# Designing a minibinder against a class IV alcohol dehydrogenase

The target is alcohol dehydrogenase class IV from Eubacteriales.

Target sequence: MTEKNRMQIAAYYGGLAITASGTTAVHALSYPLGGKYHIAHGVSNAILLAPVMRFNEPACQERFAIAYDRCCHGEVKTCRTNAEKSAWIINRLEEIVKHLDIPTSLKEFGVPEEDLDGLVEAGMQVQRLLVNNPRQVTPEDARKLYLEIL

Starting binder: SRRRRRLREAMREVLEEAEDASDENLFDVIERTLKRAYREAASDDDDDSDDDAAAVVGELLFDLFQRFLNRRDR

Structure prediction before any mutation:
């Protein structure tokens, strides 16, 4: 029921409903990086994607498992549980980001670790996006997510 | 811009090619196609082309994954 409801919400909103597909926190936490450090949204979205997907994974396992079952042809499929399939998908996306030479951290952009509190404050102001995330994002959650990429 | 339009067209081709790839992992097709698009965008003789290409490829990867999360509804 819960996973089907999230899929229905995404379908109902079309392209904007992608915010209900488990990535709205990527958009929310990405905005301060563009404003303060001039990081292109495509870059900051790519950097945040795997960390946010890991954070959301417990609420989205069936959706990730569907993607695994549809997309992983021609390989020996060793993943059996939804959690294993979810981890595989998330790890593969992180690997693609690295293989495309997209930075995986904010250090290359001059974002100091000392600005962490500022980033958390600014990211948490984007509540219209954060409330649509499959998991509630607290300031402590946002802090941990930014720490992964600093 | 024309660069963004070309890269979005490449993404449409990725989706079509991936649906026809019976024996290949879709994520391998995505990576290969995005690497090609990135290299074509970076081959312009513009000093900022790598940063622009990374930004466009990052948006395409994000959009592509969003589409896969939503395809079950169609």
């Amino acid at each position: 029921m819960t996973e089907k409801n999230r899929m229905q919400i995404a379908a109902y909103y079309g392209g904007l409903a992608i915010t209900a597909s488990g990535t709205t926190a990527v958009h929310a936490l990405s905005y301060p990086l563009g404003g303060k450090y001039h990081i292109a949204h495509g870059v900051s979205n790519a950097i945040l994607l795997a960390p946010v997907m890991r954070f959301n994974e417990p609420a989205c396992q069936e959706r990730f498992a569907i993607a695994y079952d549809r997309c992983c042809h021609g390989e020996v499929k060793t993943c059996r549980t939804n959690a294993e399939k979810s981890a595989w998908i998330i790890n593969r996306l992180e690997e693609i980001v690295k293989h495309l030479d997209i930075p995986t951290s904010l250090k290359e952009f001059g974002v100091p670790e000392e600005d962490l509190d500022g980033l958390v404050e600014a990211g948490m102001q984007v509540q219209r996006l954060l409330v649509n995330n499959p998991r509630q994002v607290t300031p402590e959650d946002a802090r941990k997510l930014y720490l992964e990429i600093l | 811009s024309r660069r963004r339009r070309r890269l979005r067209e490449a993404m449409r081709e990725v989706l079509e090619e991936a649906e026809d790839a019976s024996d290949e992992n879709l994520f391998d097709v995505i990576e290969r196609t995005l690497k090609r698009a990135y290299r074509e965008a970076a081959s312009d003789d513009d000093d900022d082309s790598d940063d622009d290409a990374a930004a466009v490829v990052g948006e395409l990867l994000f959009d592509l994954f969003q589409r896969f999360l939503n395809r079950r509804d169609r």

All structures and binding outcomes here are computer predictions, not measurements.

## 1. Y38K and Q66E

Problem: What do Y38K in helix 2 and Q66E in helix 3 do to the starting binder?

Solution: They are predicted to boost binding, and this candidate becomes the baseline for further substitutions. Y38 only grazes target L100, whereas K38 hydrogen-bonds to its backbone. E66 keeps glutamine's hydrogen bond to target T23. The added bond may explain the gain, though neither substitution is tested alone.

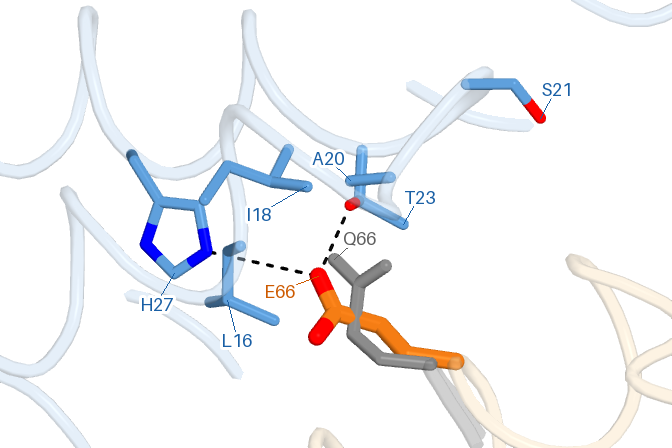
Q66E near target S21, T23 and H27, with the old side chain gray, the new one orange and target residues blue. Here and below, any dashes link polar atoms that lie close in one sampled model; only those that persist from model to model count as bonds in the text.

## 2. D23Q, E24Y, N25H and E66M

Problem: How does the binder fare with loop substitutions D23Q, E24Y and N25H, plus E66M?

Solution: Computed binding goes down, so the baseline stays. Y24 settles against target H73, but methionine cannot keep the hydrogen bond to target T23. The binder shifts, and its L26 loses a backbone hydrogen bond to target C71.

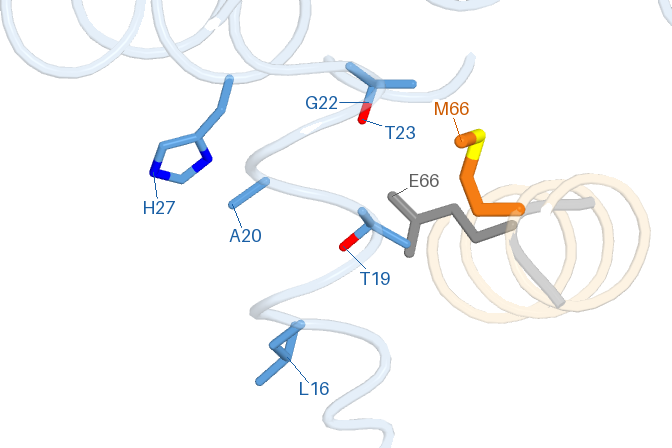
E66M beside target T19, T23 and H27.

## 3. A54V, G58Q, F62Y and D63M

Problem: What follows from A54V, G58Q, F62Y and D63M, all in helix 3?

Solution: The set is predicted to diminish binding and is dropped. F62 lies against target T23, V26, H27, N45 and L49, and Y62 leaves them all as the binder moves. The added hydroxyl, or glutamine replacing tiny G58, may fit poorly here.

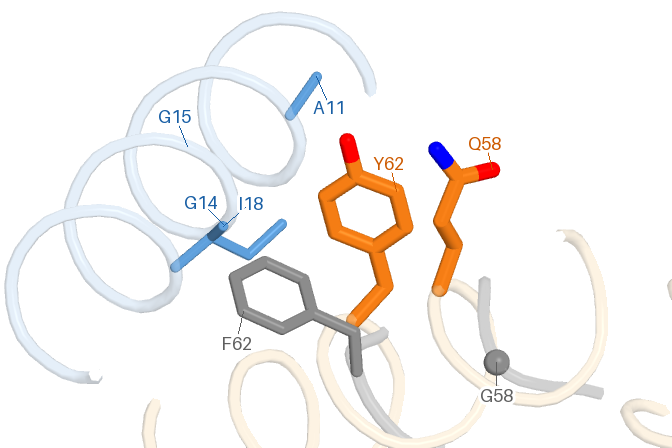
F62Y and G58Q near target G15 and I18, with the old binder overlaid on the new pose.

## 4. E59Y and F68W

Problem: How do two large aromatics in helix 3, E59Y and F68W, affect binding?

Solution: Predicted binding falls, and neither is kept. Y59 reaches target H41 as well as G42, and W68 rests on target R70 and C71, while binder F65 loses target L49. The contacts do not clearly explain the decline.

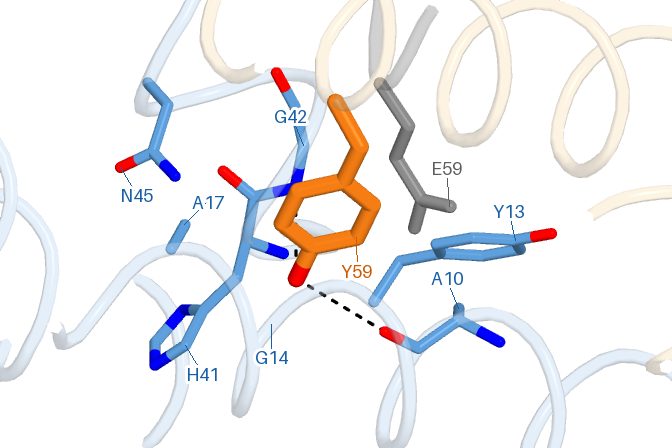
E59Y beside target H41, G42 and N45.

## 5. G58A and L69M

Problem: What happens with G58A and L69M in helix 3?

Solution: Computed binding is about level, leaving the baseline in place. The methyl of A58 meets target G42, V43 and I102, and M69 adds target S21. Losses elsewhere, including binder F65's contact with target I89, may offset this.

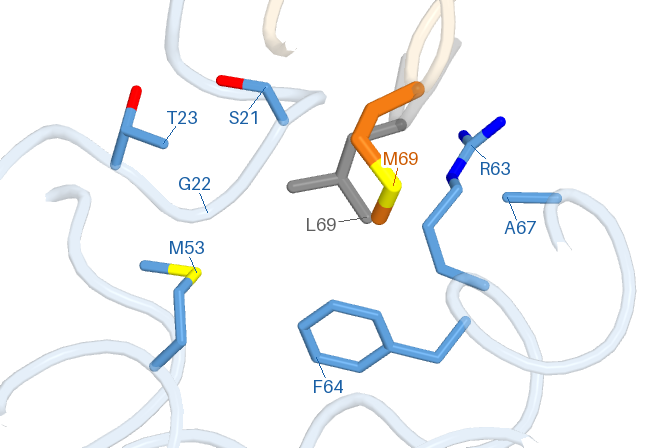
L69M among target S21, R63 and F64.

## 6. A54K and F62V

Problem: What if helix 3 grows at one position, A54K, and shrinks at another, F62V?

Solution: Computed binding goes up, and both join the baseline. Where alanine hardly reaches the target, K54 hydrogen-bonds to the backbone of target D101 and lies along I102. Binder K38 gains a salt bridge to that same aspartate. V62 retains only target N45 and L49, so the lysines plausibly compensate for the missing ring.

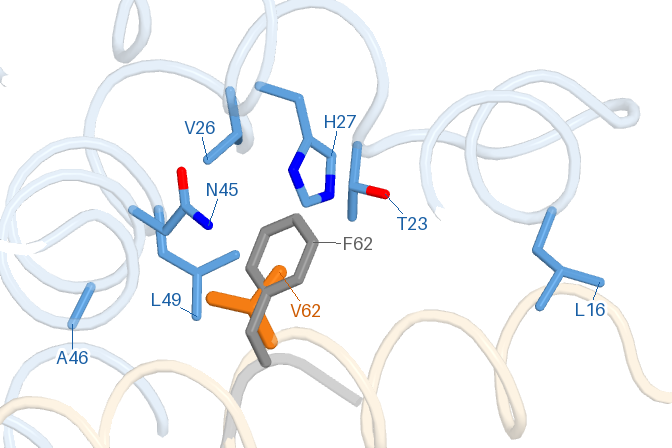
F62V near target H27, N45 and L49.

## 7. G58F, E59M, V62N and E66A

Problem: How does helix 3 respond to G58F, E59M, V62N and E66A?

Solution: Predicted binding drops sharply, and the candidate is discarded. Polar N62 leaves target N45 and L49, and A66 forfeits hydrogen bonds to target T23 and H27. F58 presses on target G42, N45 and A46, where its bulk may cause the accompanying shift in pose.

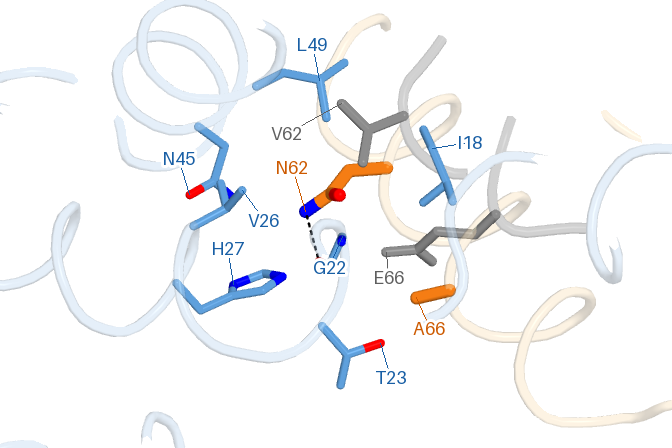
V62N and E66A near target T23, H27, N45 and L49.

## 8. E24F, L61E and F65W

Problem: What comes of E24F in the loop with L61E and F65W in helix 3?

Solution: They are predicted to diminish binding greatly, so the baseline stands. The candidate cannot be placed reliably, leaving only the old contacts as clues. L61 touches target L49 and I96, and F65 nestles among target M53, F64, I89 and L93. A charge and a larger ring probably suit this hydrophobic surface badly.

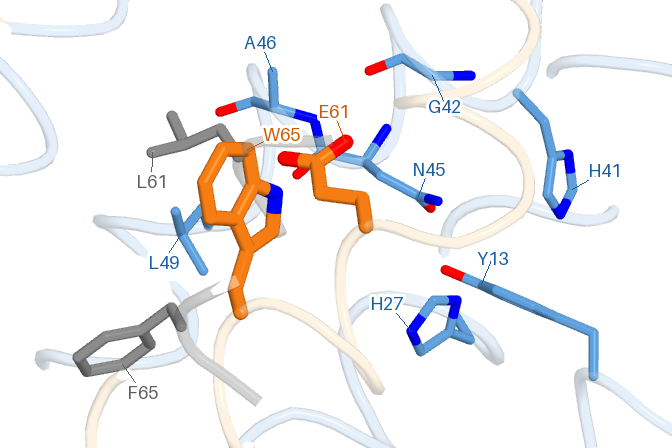
F65W and L61E superimposed on the earlier pose, near target H27, N45 and L49.

## 9. R8K, L34F, L61I and N70S

Problem: What is the effect of R8K, L34F, L61I and N70S, spread over all three helices?

Solution: Computed binding goes down steeply, and none is retained. F34 still meets target L100, but I61 loses target I96 and only brushes L49. The binder shifts, breaking the salt bridges from its D28 and E31 to target R92. Isoleucine branches closer to the backbone than leucine, so shape may matter even among hydrophobic residues.

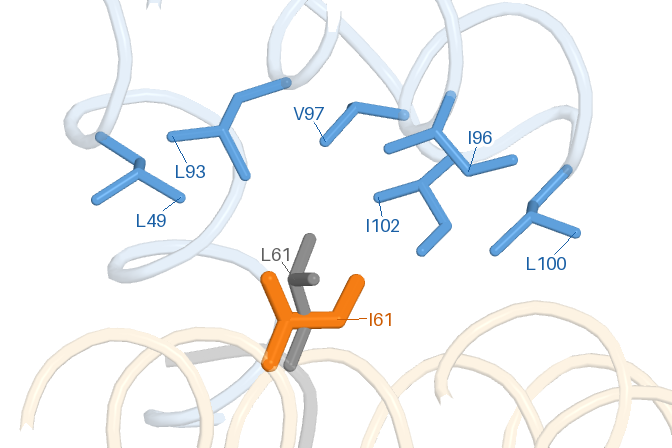
L61I amid target L49, I96 and L100.

## 10. F27E, K38R and R72M

Problem: Where do F27E and K38R in helix 2, with R72M in helix 3, lead?

Solution: The result is a large loss in predicted binding, and the baseline holds. F27 fills a largely hydrophobic site that includes target W88, I89, L93 and I96. E27 keeps only target R92, forming a salt bridge, and the pose changes. R38 preserves lysine's polar bonds and M72 adds packing, making the lost ring the likeliest cause.

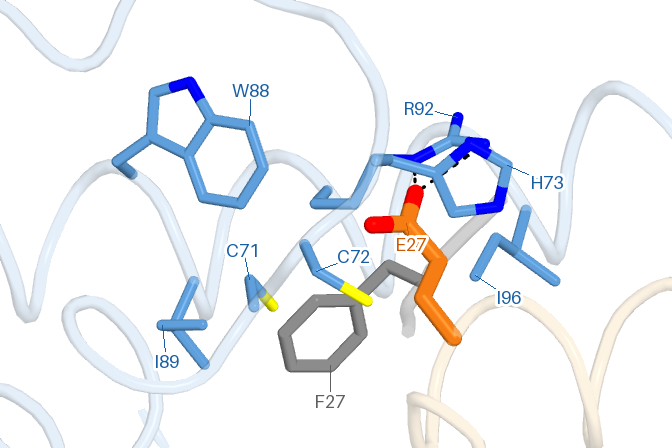
F27E facing target W88, I89, R92 and I96.

## 11. E31D and E59Q

Problem: What changes with E31D in helix 2 and E59Q in helix 3?

Solution: Computed binding is essentially unchanged, so the pair is not adopted. The shorter D31 preserves the salt bridge to target R92 and the hydrogen bond to H99. Q59 gains a hydrogen bond to target N45, while binder N70 loses target S21.

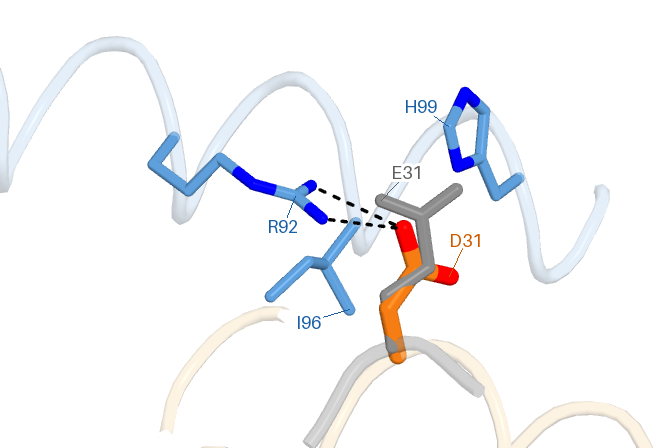
E31D beside target R92, I96 and H99.

## 12. N25M and E66S

Problem: How do N25M in the loop and E66S in helix 3 compare with the baseline?

Solution: They are predicted to diminish binding and are set aside. Short, neutral S66 still hydrogen-bonds to target T23 but misses H27. M25 adds contact with target W88, yet the backbone bond between binder L26 and target C71 disappears.

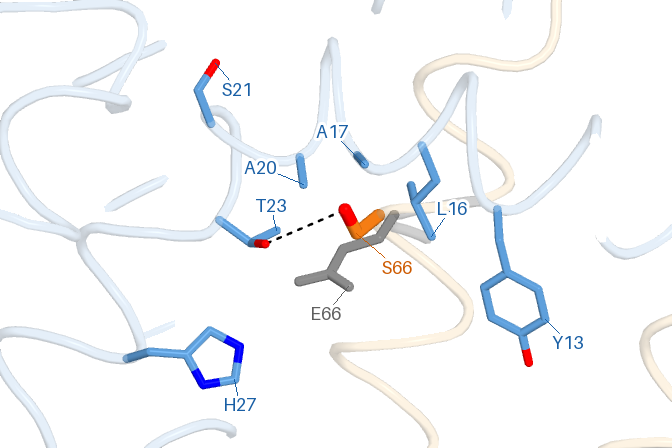
E66S near target S21, T23 and H27.

## 13. E59Q, L69M and R72A

Problem: What results from combining E59Q, L69M and R72A in helix 3?

Solution: Computed binding goes up, making this the baseline. R72 barely engages target R70, a like charge, whereas A72 tucks against target I66 and A67 and bonds to R70 through its backbone. Q59 hydrogen-bonds to target N45, and M69 reaches target S21. Both appear in earlier neutral candidates, which points toward R72A without isolating it.

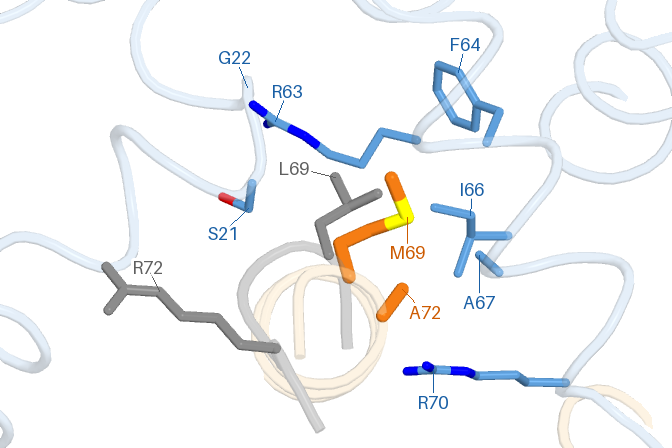
L69M and R72A against target R63, F64, I66, A67 and R70.

## 14. S22A, E31D, E66D and D73Q

Problem: What do S22A in the loop, E31D in helix 2, and E66D and D73Q in helix 3 bring?

Solution: Together they are predicted to boost binding, and all are carried forward. D66 keeps the hydrogen bond to target T23, losing H27 but touching T19. Q73 trades a salt bridge with target R63 for a hydrogen bond to its backbone and contact with target A20. Binder L61 and V62 regain target L49. A22 and D31 alter little, suggesting the gain comes from helix 3.

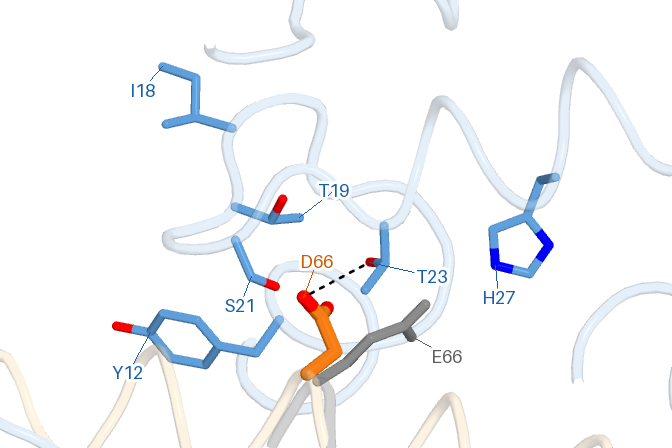
E66D near target T19, T23 and H27.

## 15. E19D and V57T

Problem: How does binding respond to E19D in helix 1 and V57T in helix 3?

Solution: The prediction hardly moves, and the baseline remains. Binder position 19 has no lasting target contact either way. T57, similar in shape to valine, still rests on target L100, although binder K38 loses its hydrogen bond there.

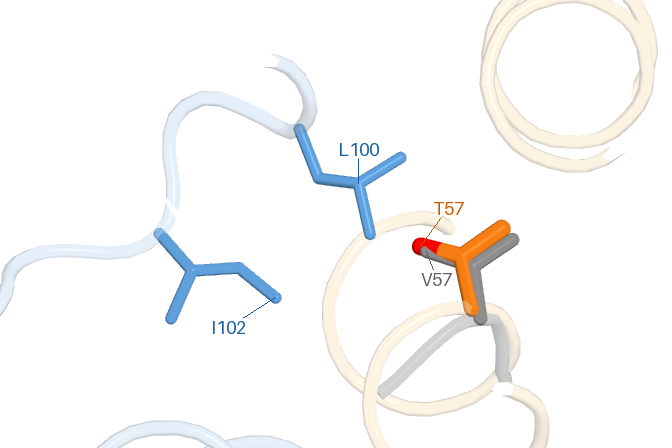
V57T beside target L100 and I102.

## 16. L26R and Q73E

Problem: What happens when L26R and Q73E add charges to helices 2 and 3?

Solution: Computed binding goes down, and neither stays. R26 keeps leucine's contacts with target C71. E73 restores a salt bridge to target R63 but gives up that residue's backbone and target A20. The neutral amide may fit better, though R26 could also carry a cost.

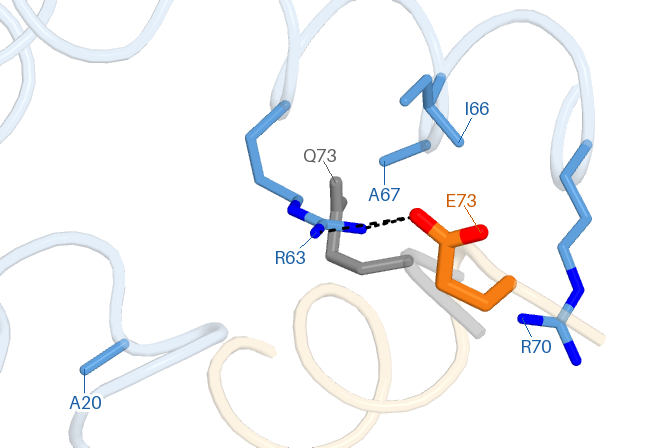
Q73E near target A20, R63 and R70.

## 17. M11I and L61Q

Problem: What do M11I in helix 1 and L61Q in helix 3 do?

Solution: The pair is predicted to diminish binding and is left out. Binder position 11 makes no stable target contact. Q61 still touches target L49 and I96 and adds a hydrogen bond to the backbone of target L93, which may not repay the cost of burying an amide among hydrophobic residues.

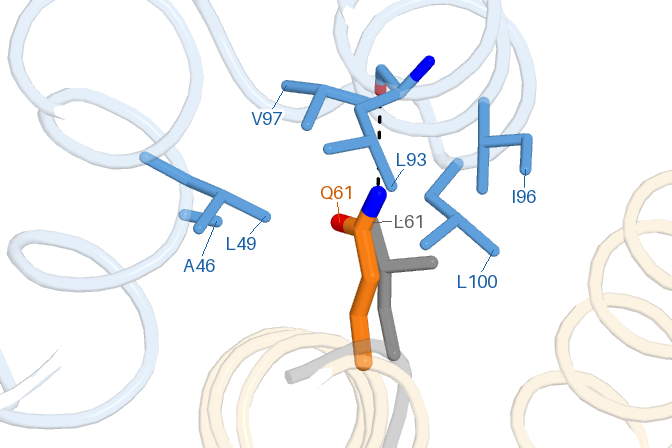
L61Q among target L49, L93 and I96.

## 18. N25M and V62I

Problem: How does N25M in the loop fare alongside V62I in helix 3?

Solution: Predicted binding declines, so the baseline is retained. I62 matches valine's contacts with target N45 and L49, but M25 loses target C72. The bond from binder L26 to target C71 breaks, as in every candidate replacing N25, suggesting that asparagine helps position the loop.

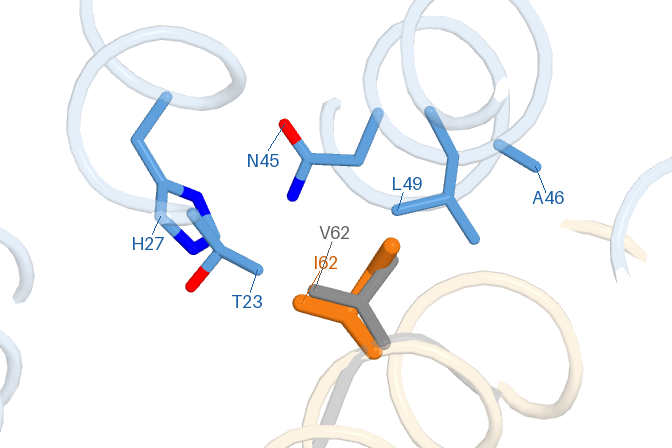
V62I beside target N45, A46 and L49.

## The final design

The best design is candidate 14, with predicted binding far above the start. It carries S22A, E31D, Y38K, A54K, E59Q, F62V, Q66D, L69M, R72A and D73Q.

Final sequence: SRRRRRLREAMREVLEEAEDAADENLFDVIDRTLKRAKREAASDDDDDSDDDAKAVVGQLLVDLFDRFMNRAQR

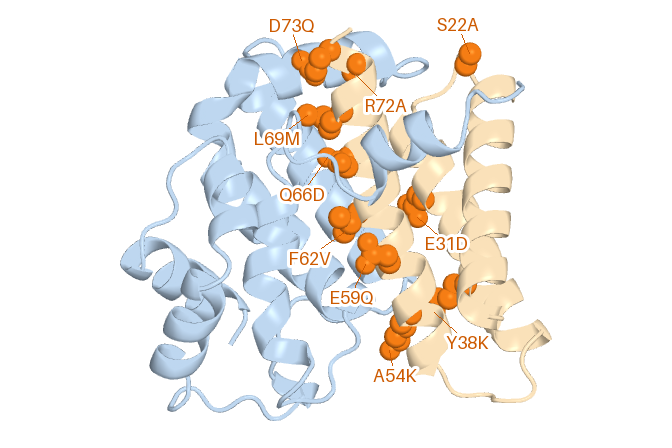
The final complex, with the target pale blue, the binder pale orange and side chains that differ from the start as orange spheres.

## What this target wants from a binder

Substitutions always come in groups here, so preferences at single positions are inferences. The predictions favor a hydrophobic center: F27 against target W88, I89 and L93, L61 against target L49 and I96, and F65 against target M53 and F64, flanked by the binder's compact V62 and flexible M69.

Around it, they favor acids at binder positions 28 and 31 for target R92, lysines at 38 and 54 for target L100 and D101, and an acid at 66 that hydrogen-bonds to target T23. Small A72 and neutral Q73 suit the surface near target R63 and R70, while binder N25 appears to support the backbone bond to target C71.

They argue against charge at binder position 27, polar or beta-branched residues at 61, bulk at 58 and polar groups at 62. Extra contacts at the rim are unlikely to compensate for disturbing this center.